Side-chain replacements in a minibinder against a nuclear transport factor 2 family protein

The surface covered by the binder consists of a loop near the target's amino terminus, the helix that follows it, part of a second helix, and a loop and strand near the carboxyl terminus. The target is a nuclear transport factor 2 family protein from Bacteroidota, and the 64-residue minibinder meets it with two helices. All structures and binding effects are computed rather than measured, and may be mistaken.

Target sequence: MDTRKLIGDTFAEHFVEEWIAGWNEHDLEKILSHYTEDFSVDTPLAMKRLPETKGFIKGKDKIRAYWGKALENNPNLHFRLINICCGINCLAIYYESVSIQKQVVENLFFNNEMKVEKAIMMYSK

Starting binder sequence: SLLDYEEMFQVIVEVAKKEGMDMSFVYELFKKLVKEGIGWKKKEDLREETRKQYPKYVKRKAAQ

Computed backbone of the complex, before any changes:
């Protein structure tokens, strides 16, 4: 098994379609199905919303709680895809978050089982 | 030589589209096969496995 793999265009296109659909349907378990049990997120929004995290949340149970609350508090959450960038073990999803009026680059890092183990969010000014 | 992950995913998606299968099944099967680490040489064998596994998936979903 090659541990350094280029994310293919077919996988990336279908993965992002399902990922966007999961968020736009507010289907938390569909979203989480793509992630490892110990995955982590680096997110500037958590620095404001959960300052004790300092923007870092690790573990699917903790992230389920955080994203669940975010979905409850933002019933109009909706993502519009702008582009997809494929890298080695990495996929960047470039989208507009309509509810917060920001553009986002969400970098997803895949493990050797093709599940996401880390996400790094970057927000427009 | 063995199919790479992109080729494996393409085969599974191709079968799923032709036969109207759920994309959730496509991801579940793909991840399962990657985790098992069993190599695939022939696309036809993977197409057959895809068709074989889908009725099992449907039964599991109906039981949930």
């Amino acid at each position: 098994m090659d541990t350094r793999k280029l994310i293919g265009d077919t996988f990336a296109e279908h993965f992002v379609e399902e990922w966007i659909a999961g968020w736009n349907e507010h289907d938390l378990e569909k979203i989480l199905s793509h992630y490892t049990e110990d995955f982590s997120v680096d997110t500037p929004l958590a620095m404001k919303r959960l300052p004790e995290t300092k923007g870092f949340i690790k573990g699917k149970d903790k992230i389920r709680a955080y994203w669940g609350k975010a979905l409850e508090n933002n019933p109009n959450l909706h993502f519009r895809l702008i582009n997809i960038c494929c890298g080695i073990n990495c996929l960047a999803i470039y989208y507009e978050s309509v509810s917060i009026q920001k553009q986002v680059v969400e970098n997803l890092f895949f493990n050797n089982e093709m599940k996401v183990e880390k996400a790094i969010m970057m927000y427009s000014k | 030589s063995l199919l790479d992950y992109e080729e494996m995913f393409q085969v599974i998606v191709e079968v799923a589209k032709k036969e109207g299968m759920d994309m959730s099944f496509v991801y579940e099967l793909f991840k399962k096969l990657v985790k098992e680490g069993i190599g695939w040489k022939k696309k036809e064998d993977l197409r057959e496995e895809t068709r074989k596994q889908y009725p099992k998936y449907v039964k599991r979903k109906a039981a949930q």

In the starting model, the binder's first helix presents Tyr5, Glu6, Phe9, Gln10 and Val13, and its second presents Met23, Tyr27, Phe30, Lys31, Val34 and Lys35. Each variant is compared with the parent sequence, meaning the best binder design up to that point.

Gln10Leu, in the first helix, is predicted to leave the binder holding the target far less tightly. Gln10 lies against target Thr10 and hydrogen-bonds to it, whereas the variant yields no reliable model of the complex. Leucine is similar in size but cannot make that bond, which suggests that the polar contact matters.

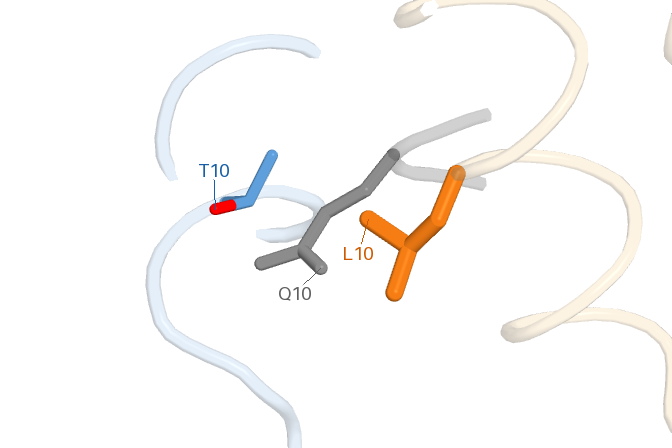
Gln10Leu beside target Thr10, with the old side chain in gray, the new one in orange and target residues in blue. Only one of the repeated predictions is pictured each time, with dashes for its possible hydrogen bonds; the discussion ignores those that don't recur across predictions.

Evaluation of Glu6His indicates that it greatly hurts predicted binding. Binder Glu6 hydrogen-bonds to the backbone of target Asp9, Thr10 and Phe11, and to the Thr10 side chain. These residues begin a helix, where exposed backbone NH groups suit a carboxylate. The variant cannot be placed with confidence, plausibly because histidine cannot cap the helix in this way.

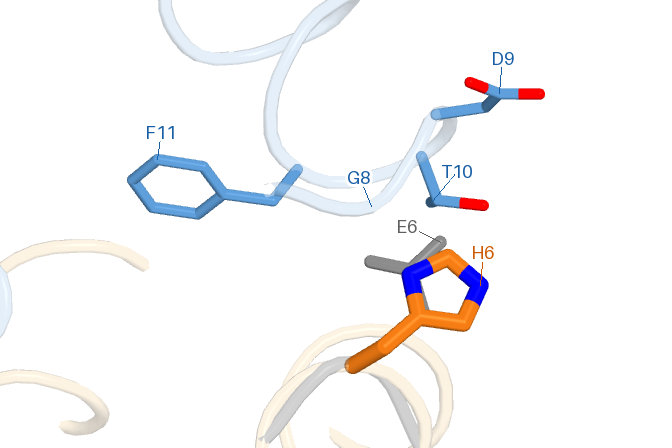
Glu6His laid onto the parent's pose, with target Gly8, Asp9, Thr10 and Phe11.

For Glu6Ile, the predicted outcome is a loss of affinity. Isoleucine's branched hydrocarbon side chain can accept none of the hydrogen bonds that glutamate receives from the target helix. This is a likely cause, although the variant's bound arrangement is uncertain.

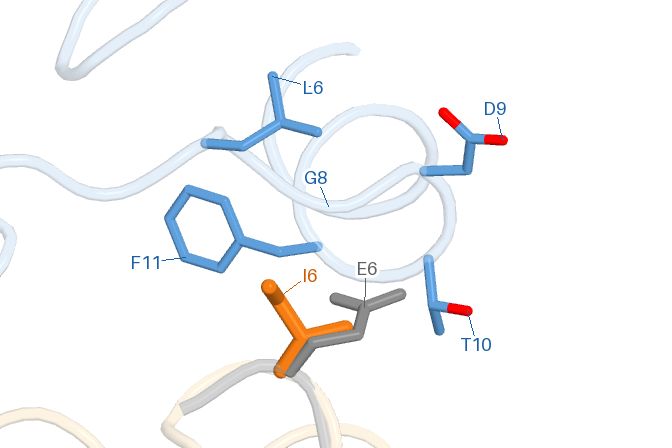
Glu6Ile superimposed on the parent's pose, near target Leu6 and Gly8 through Phe11.

In brief, the prediction for Glu6Asp with Phe9Tyr is much worse, and no dependable complex emerges. Binder Phe9 normally rests against target Thr10, Phe11 and His14. Tyrosine adds a hydroxyl to that contact, while aspartate keeps the charge at position 6 but shortens its reach. Either replacement could be responsible.

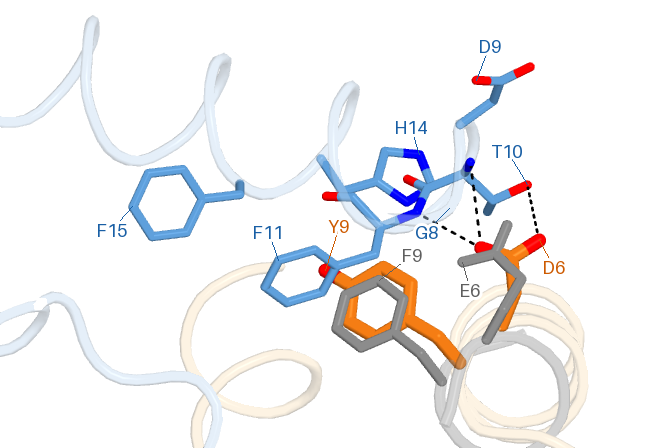
Glu6Asp and Phe9Tyr with target Gly8 through Phe11, His14 and Phe15.

Computed affinity following Tyr27Phe, in the second helix, turns out far higher. Tyr27 contacts target Phe11, His14, Phe15, Glu18 and His34, and hydrogen-bonds to the backbone of His14 and Phe15. Phenylalanine gives up those bonds and the His34 contact but keeps the rest, while binder Tyr5 gains a bond to the backbone of target Asn112. Burying a hydroxyl in this largely aromatic pocket may cost more than its bonds repay. This variant becomes the parent sequence.

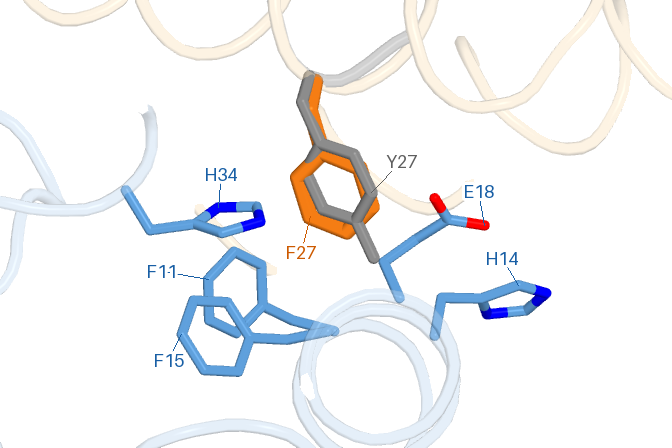
Tyr27Phe among target Phe11, His14, Phe15, Glu18 and His34.

Met23Ser is expected to leave binding about as tight as before. In the second helix, methionine's packing against target His14 and Glu18 gives way to a serine hydrogen bond with Glu18, and binder Val13 gains contact with His14. These changes may offset one another, and the parent sequence keeps Met23.

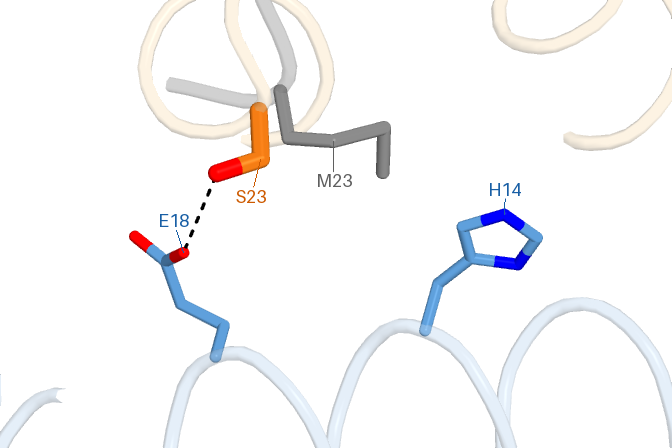
Met23Ser beside target His14 and Glu18.

Assessed together, Phe9Asp and Phe27Met severely impair modelled binding. Both parent rings contact target Phe11 and His14, and without them the binder has no well-defined placement. A charge at a packing position and a flexible chain in the aromatic pocket could each contribute.

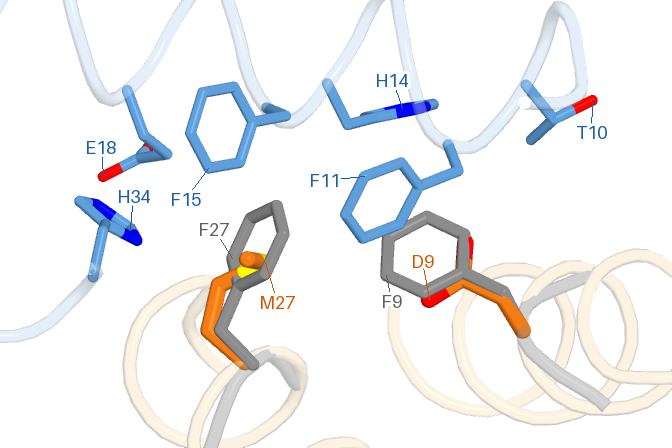
Phe9Asp and Phe27Met laid onto the parent's pose, with target Thr10, Phe11, His14, Phe15, Glu18 and His34.

The predicted result of Phe9His is a large loss of affinity. No trustworthy model shows what replaces phenylalanine's contacts with target Thr10, Phe11 and His14. Histidine is aromatic but smaller and more polar, so a ring alone appears insufficient here.

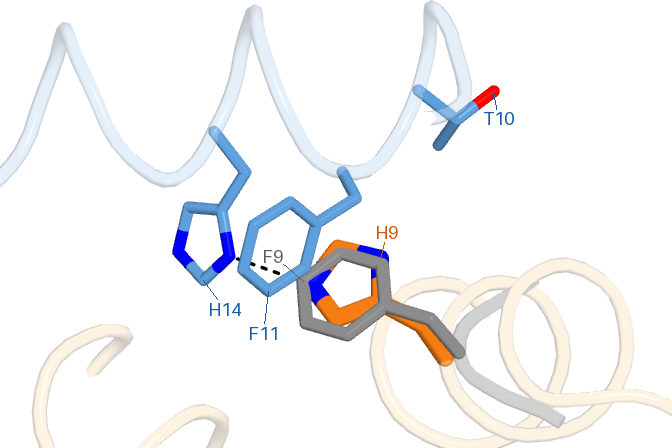
Phe9His against target Thr10, Phe11 and His14.

In a word, the prediction for Phe27Trp with Lys35Ala is better. Tryptophan keeps phenylalanine's contacts and also reaches target His34, while Ala35 only grazes target Glu113, against which the lysine rested. Binder Tyr5 leaves target Met1 and Asn112 to contact Phe11 and hydrogen-bond to the backbone of Leu6 and Gly8. Binder Lys31 loses its bond to target His34. Fuller occupation of the pocket is a plausible explanation, but neither replacement is tested alone. Both enter the parent sequence.

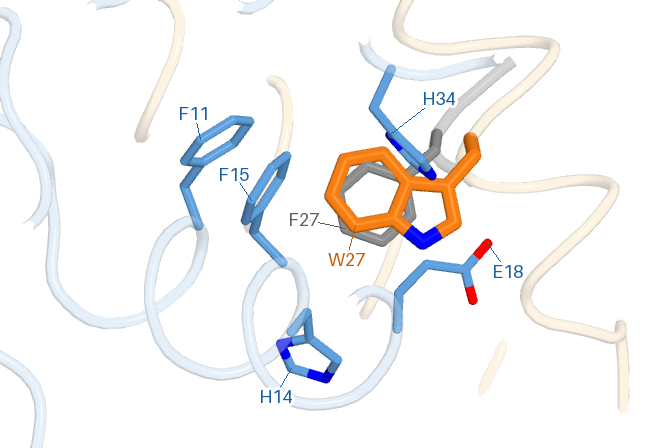
Phe27Trp among target Phe11, His14, Phe15, Glu18 and His34.

Predicted affinity after Glu6Arg is far lower. A long, positive side chain replaces the carboxylate at the start of the target helix, and the complex can no longer be modelled reliably. Arginine donates hydrogen bonds, so it is presumably a poor partner for backbone NH groups.

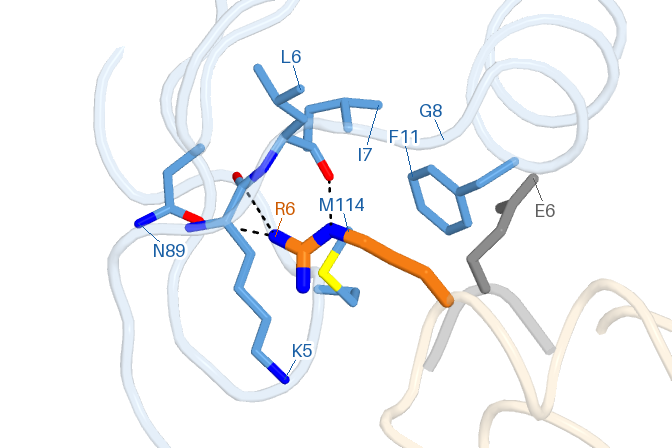
Glu6Arg with target Lys5 through Gly8, Phe11, Asn89 and Met114.

According to the model, Phe30Ile leaves the binder attached much less tightly. Phe30 reaches from the second helix to target Phe11 and Met114, whereas the shorter isoleucine makes no consistent contact. Binder Tyr5 also loses its hold on target Lys5, Leu6 and Gly8, suggesting that the ring supports the neighbouring interface too.

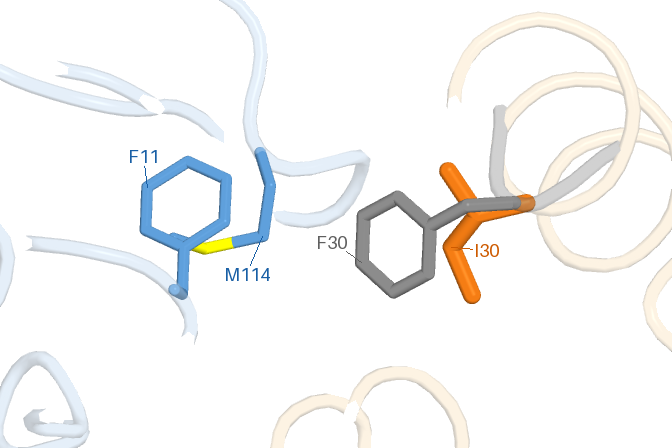
Phe30Ile beside target Phe11 and Met114.

When Trp27His and Val34Tyr are evaluated together, predicted binding suffers greatly. His27 hydrogen-bonds to the backbone of target Phe15 but lacks tryptophan's contacts with Glu18 and His34. Tyr34 keeps valine's contact with target Glu113, adding Met114 and a backbone bond to Asn112. Binder Met23 and Lys31 also lose contacts. The new bonds may fail to compensate for a less filled pocket, though the two effects cannot be separated.

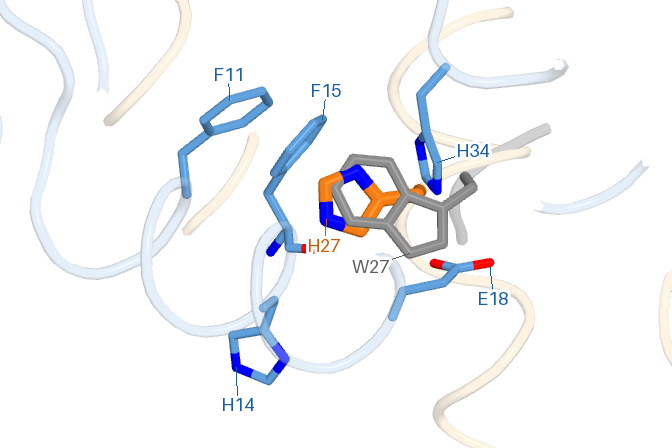
Trp27His among target Phe11, His14, Phe15, Glu18 and His34.

For Glu6Met, the computed outcome is a steep fall in affinity. Methionine settles against target Lys5, Ile7, Phe11 and Met114, with none of glutamate's hydrogen bonds. Binder Tyr5 shifts from the amino-terminal loop toward target Asn112 and Glu113, and binder Asp4 gains a salt bridge to target Lys5. These new contacts apparently cannot substitute for the helix cap.

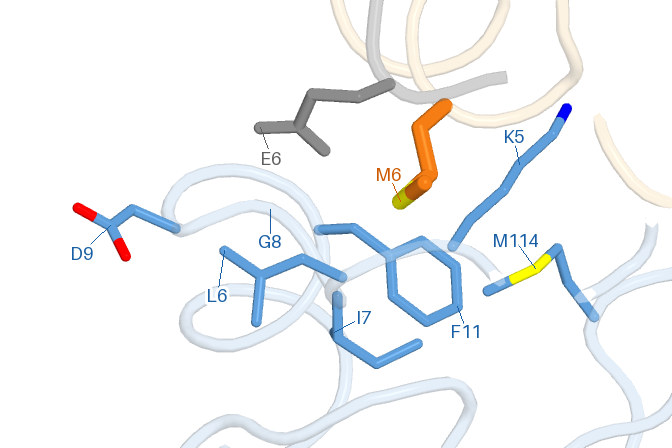
Glu6Met with target Lys5 through Asp9, Phe11 and Met114.

Put briefly, Glu6Ser with Val13Tyr is predicted to be far worse, and its bound geometry is unresolved. Serine is probably too short to reproduce glutamate's bonds, while tyrosine adds bulk where valine only brushes target His14. The share due to each is unknown.

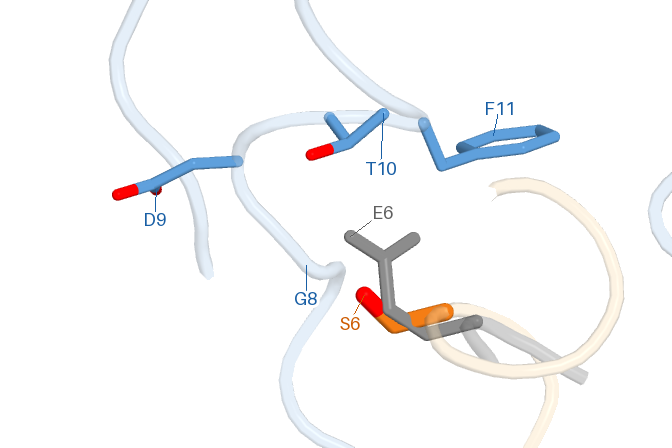
Glu6Ser beside target Gly8, Asp9, Thr10 and Phe11.

Modelled affinity following Tyr5Asn turns out lower. Tyr5 lies against target Lys5, Phe11 and Met114 and bonds to the backbone of Leu6 and Gly8, whereas asparagine scarcely reaches Lys5 and Met114. Binder Lys31 also rearranges its contacts. Polarity without tyrosine's length and ring surface seems inadequate here.

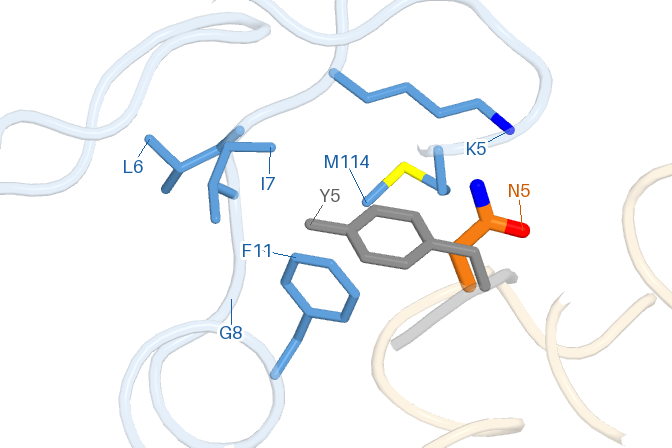
Tyr5Asn with target Lys5 through Gly8, Phe11 and Met114.

Ala35Gly is predicted to leave the binder holding the target about as tightly. Both residues make only marginal contact with target Glu113, so the methyl group appears to add little to the interface. The parent sequence retains alanine.

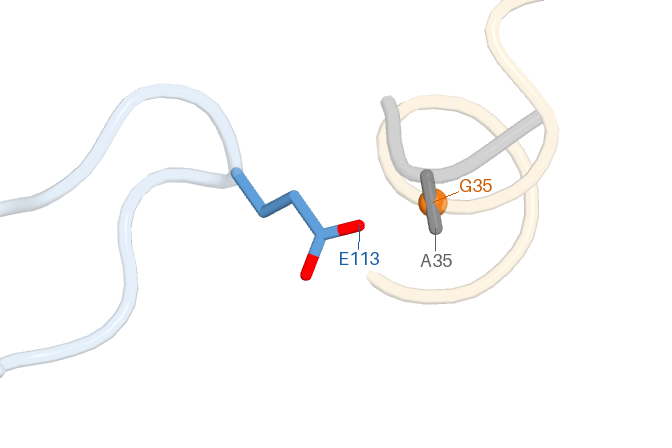
Ala35Gly beside target Glu113.

Evaluation of Gln10Glu with Trp27Phe shows a large drop in predicted binding. Glu10 still hydrogen-bonds to target Thr10, and Phe27 touches the same residues as tryptophan, so these local contacts do not explain the result. Binder Tyr5, however, loses its contact with target Phe11 and its bonds to Leu6 and Gly8. The added charge, the smaller ring or both may be involved.

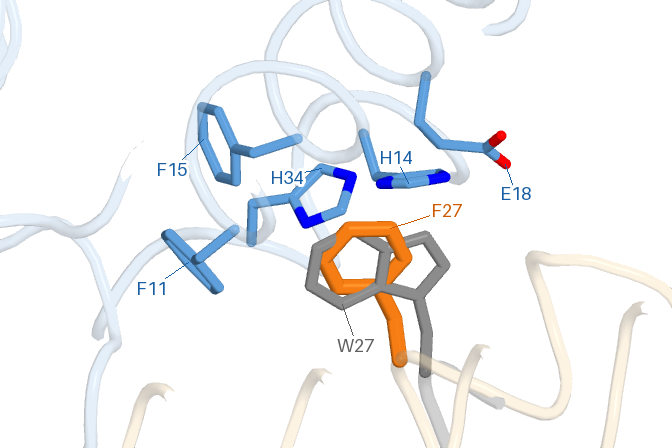
Trp27Phe among target Phe11, His14, Phe15, Glu18 and His34.

For Lys31Tyr, the predicted outcome is a gain of affinity. In the parent sequence, Lys31 hydrogen-bonds to target Ser33 and lies against His34. Tyrosine gives up Ser33, hydrogen-bonds to His34, and packs against both His34 and target Lys115. A rigid ring with a polar tip may fit this patch better than a flexible cation, and the replacement is kept.

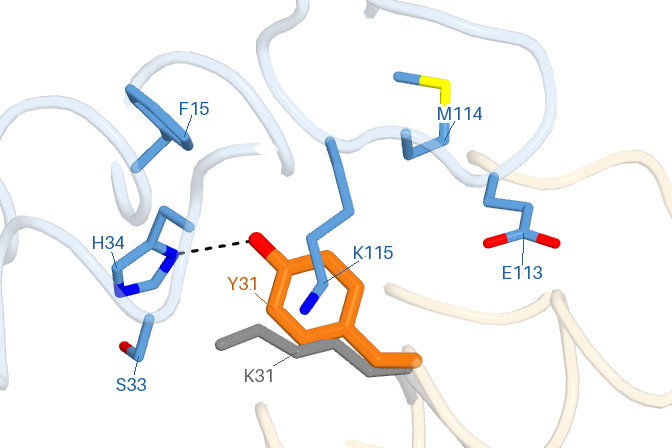
Lys31Tyr with target Phe15, Ser33, His34 and Glu113 through Lys115.

The best design overall carries Tyr27Trp, Lys31Tyr and Lys35Ala relative to the start. It is predicted to bind far more tightly than the starting binder, and its interface is modelled with confidence.

Final binder sequence: SLLDYEEMFQVIVEVAKKEGMDMSFVWELFYKLVAEGIGWKKKEDLREETRKQYPKYVKRKAAQ

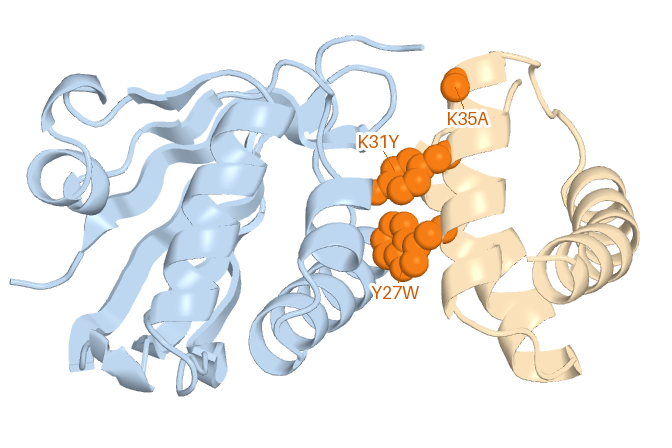
The final complex, with the target in pale blue, the binder in pale orange and side chains that differ from the start as orange spheres.

Against this target, the predictions favor a polar anchor beside a broad aromatic contact. On the binder's first helix, Glu6 caps the target helix and Gln10 bonds to target Thr10. Every variant that alters either fares worse, so hydrophobic residues at these positions, and histidine or arginine at position 6, are best avoided. Binder position 5 favors tyrosine, which both packs and reaches the target's loop backbone, and position 9 favors a nonpolar phenyl ring.

On the second helix, the predictions favor a large hydrophobic ring without a hydroxyl at position 27, in the pocket lined by target Phe11, His14, Phe15 and His34. Phenylalanine outperforms tyrosine there, and the best design carries tryptophan. Position 30 favors phenylalanine against target Phe11 and Met114, and position 31 favors tyrosine against target His34 and Lys115. Binder positions 23 and 35 tolerate small residues, whereas shrinking the aromatic side chains at positions 5, 9 and 30 is predicted to weaken binding.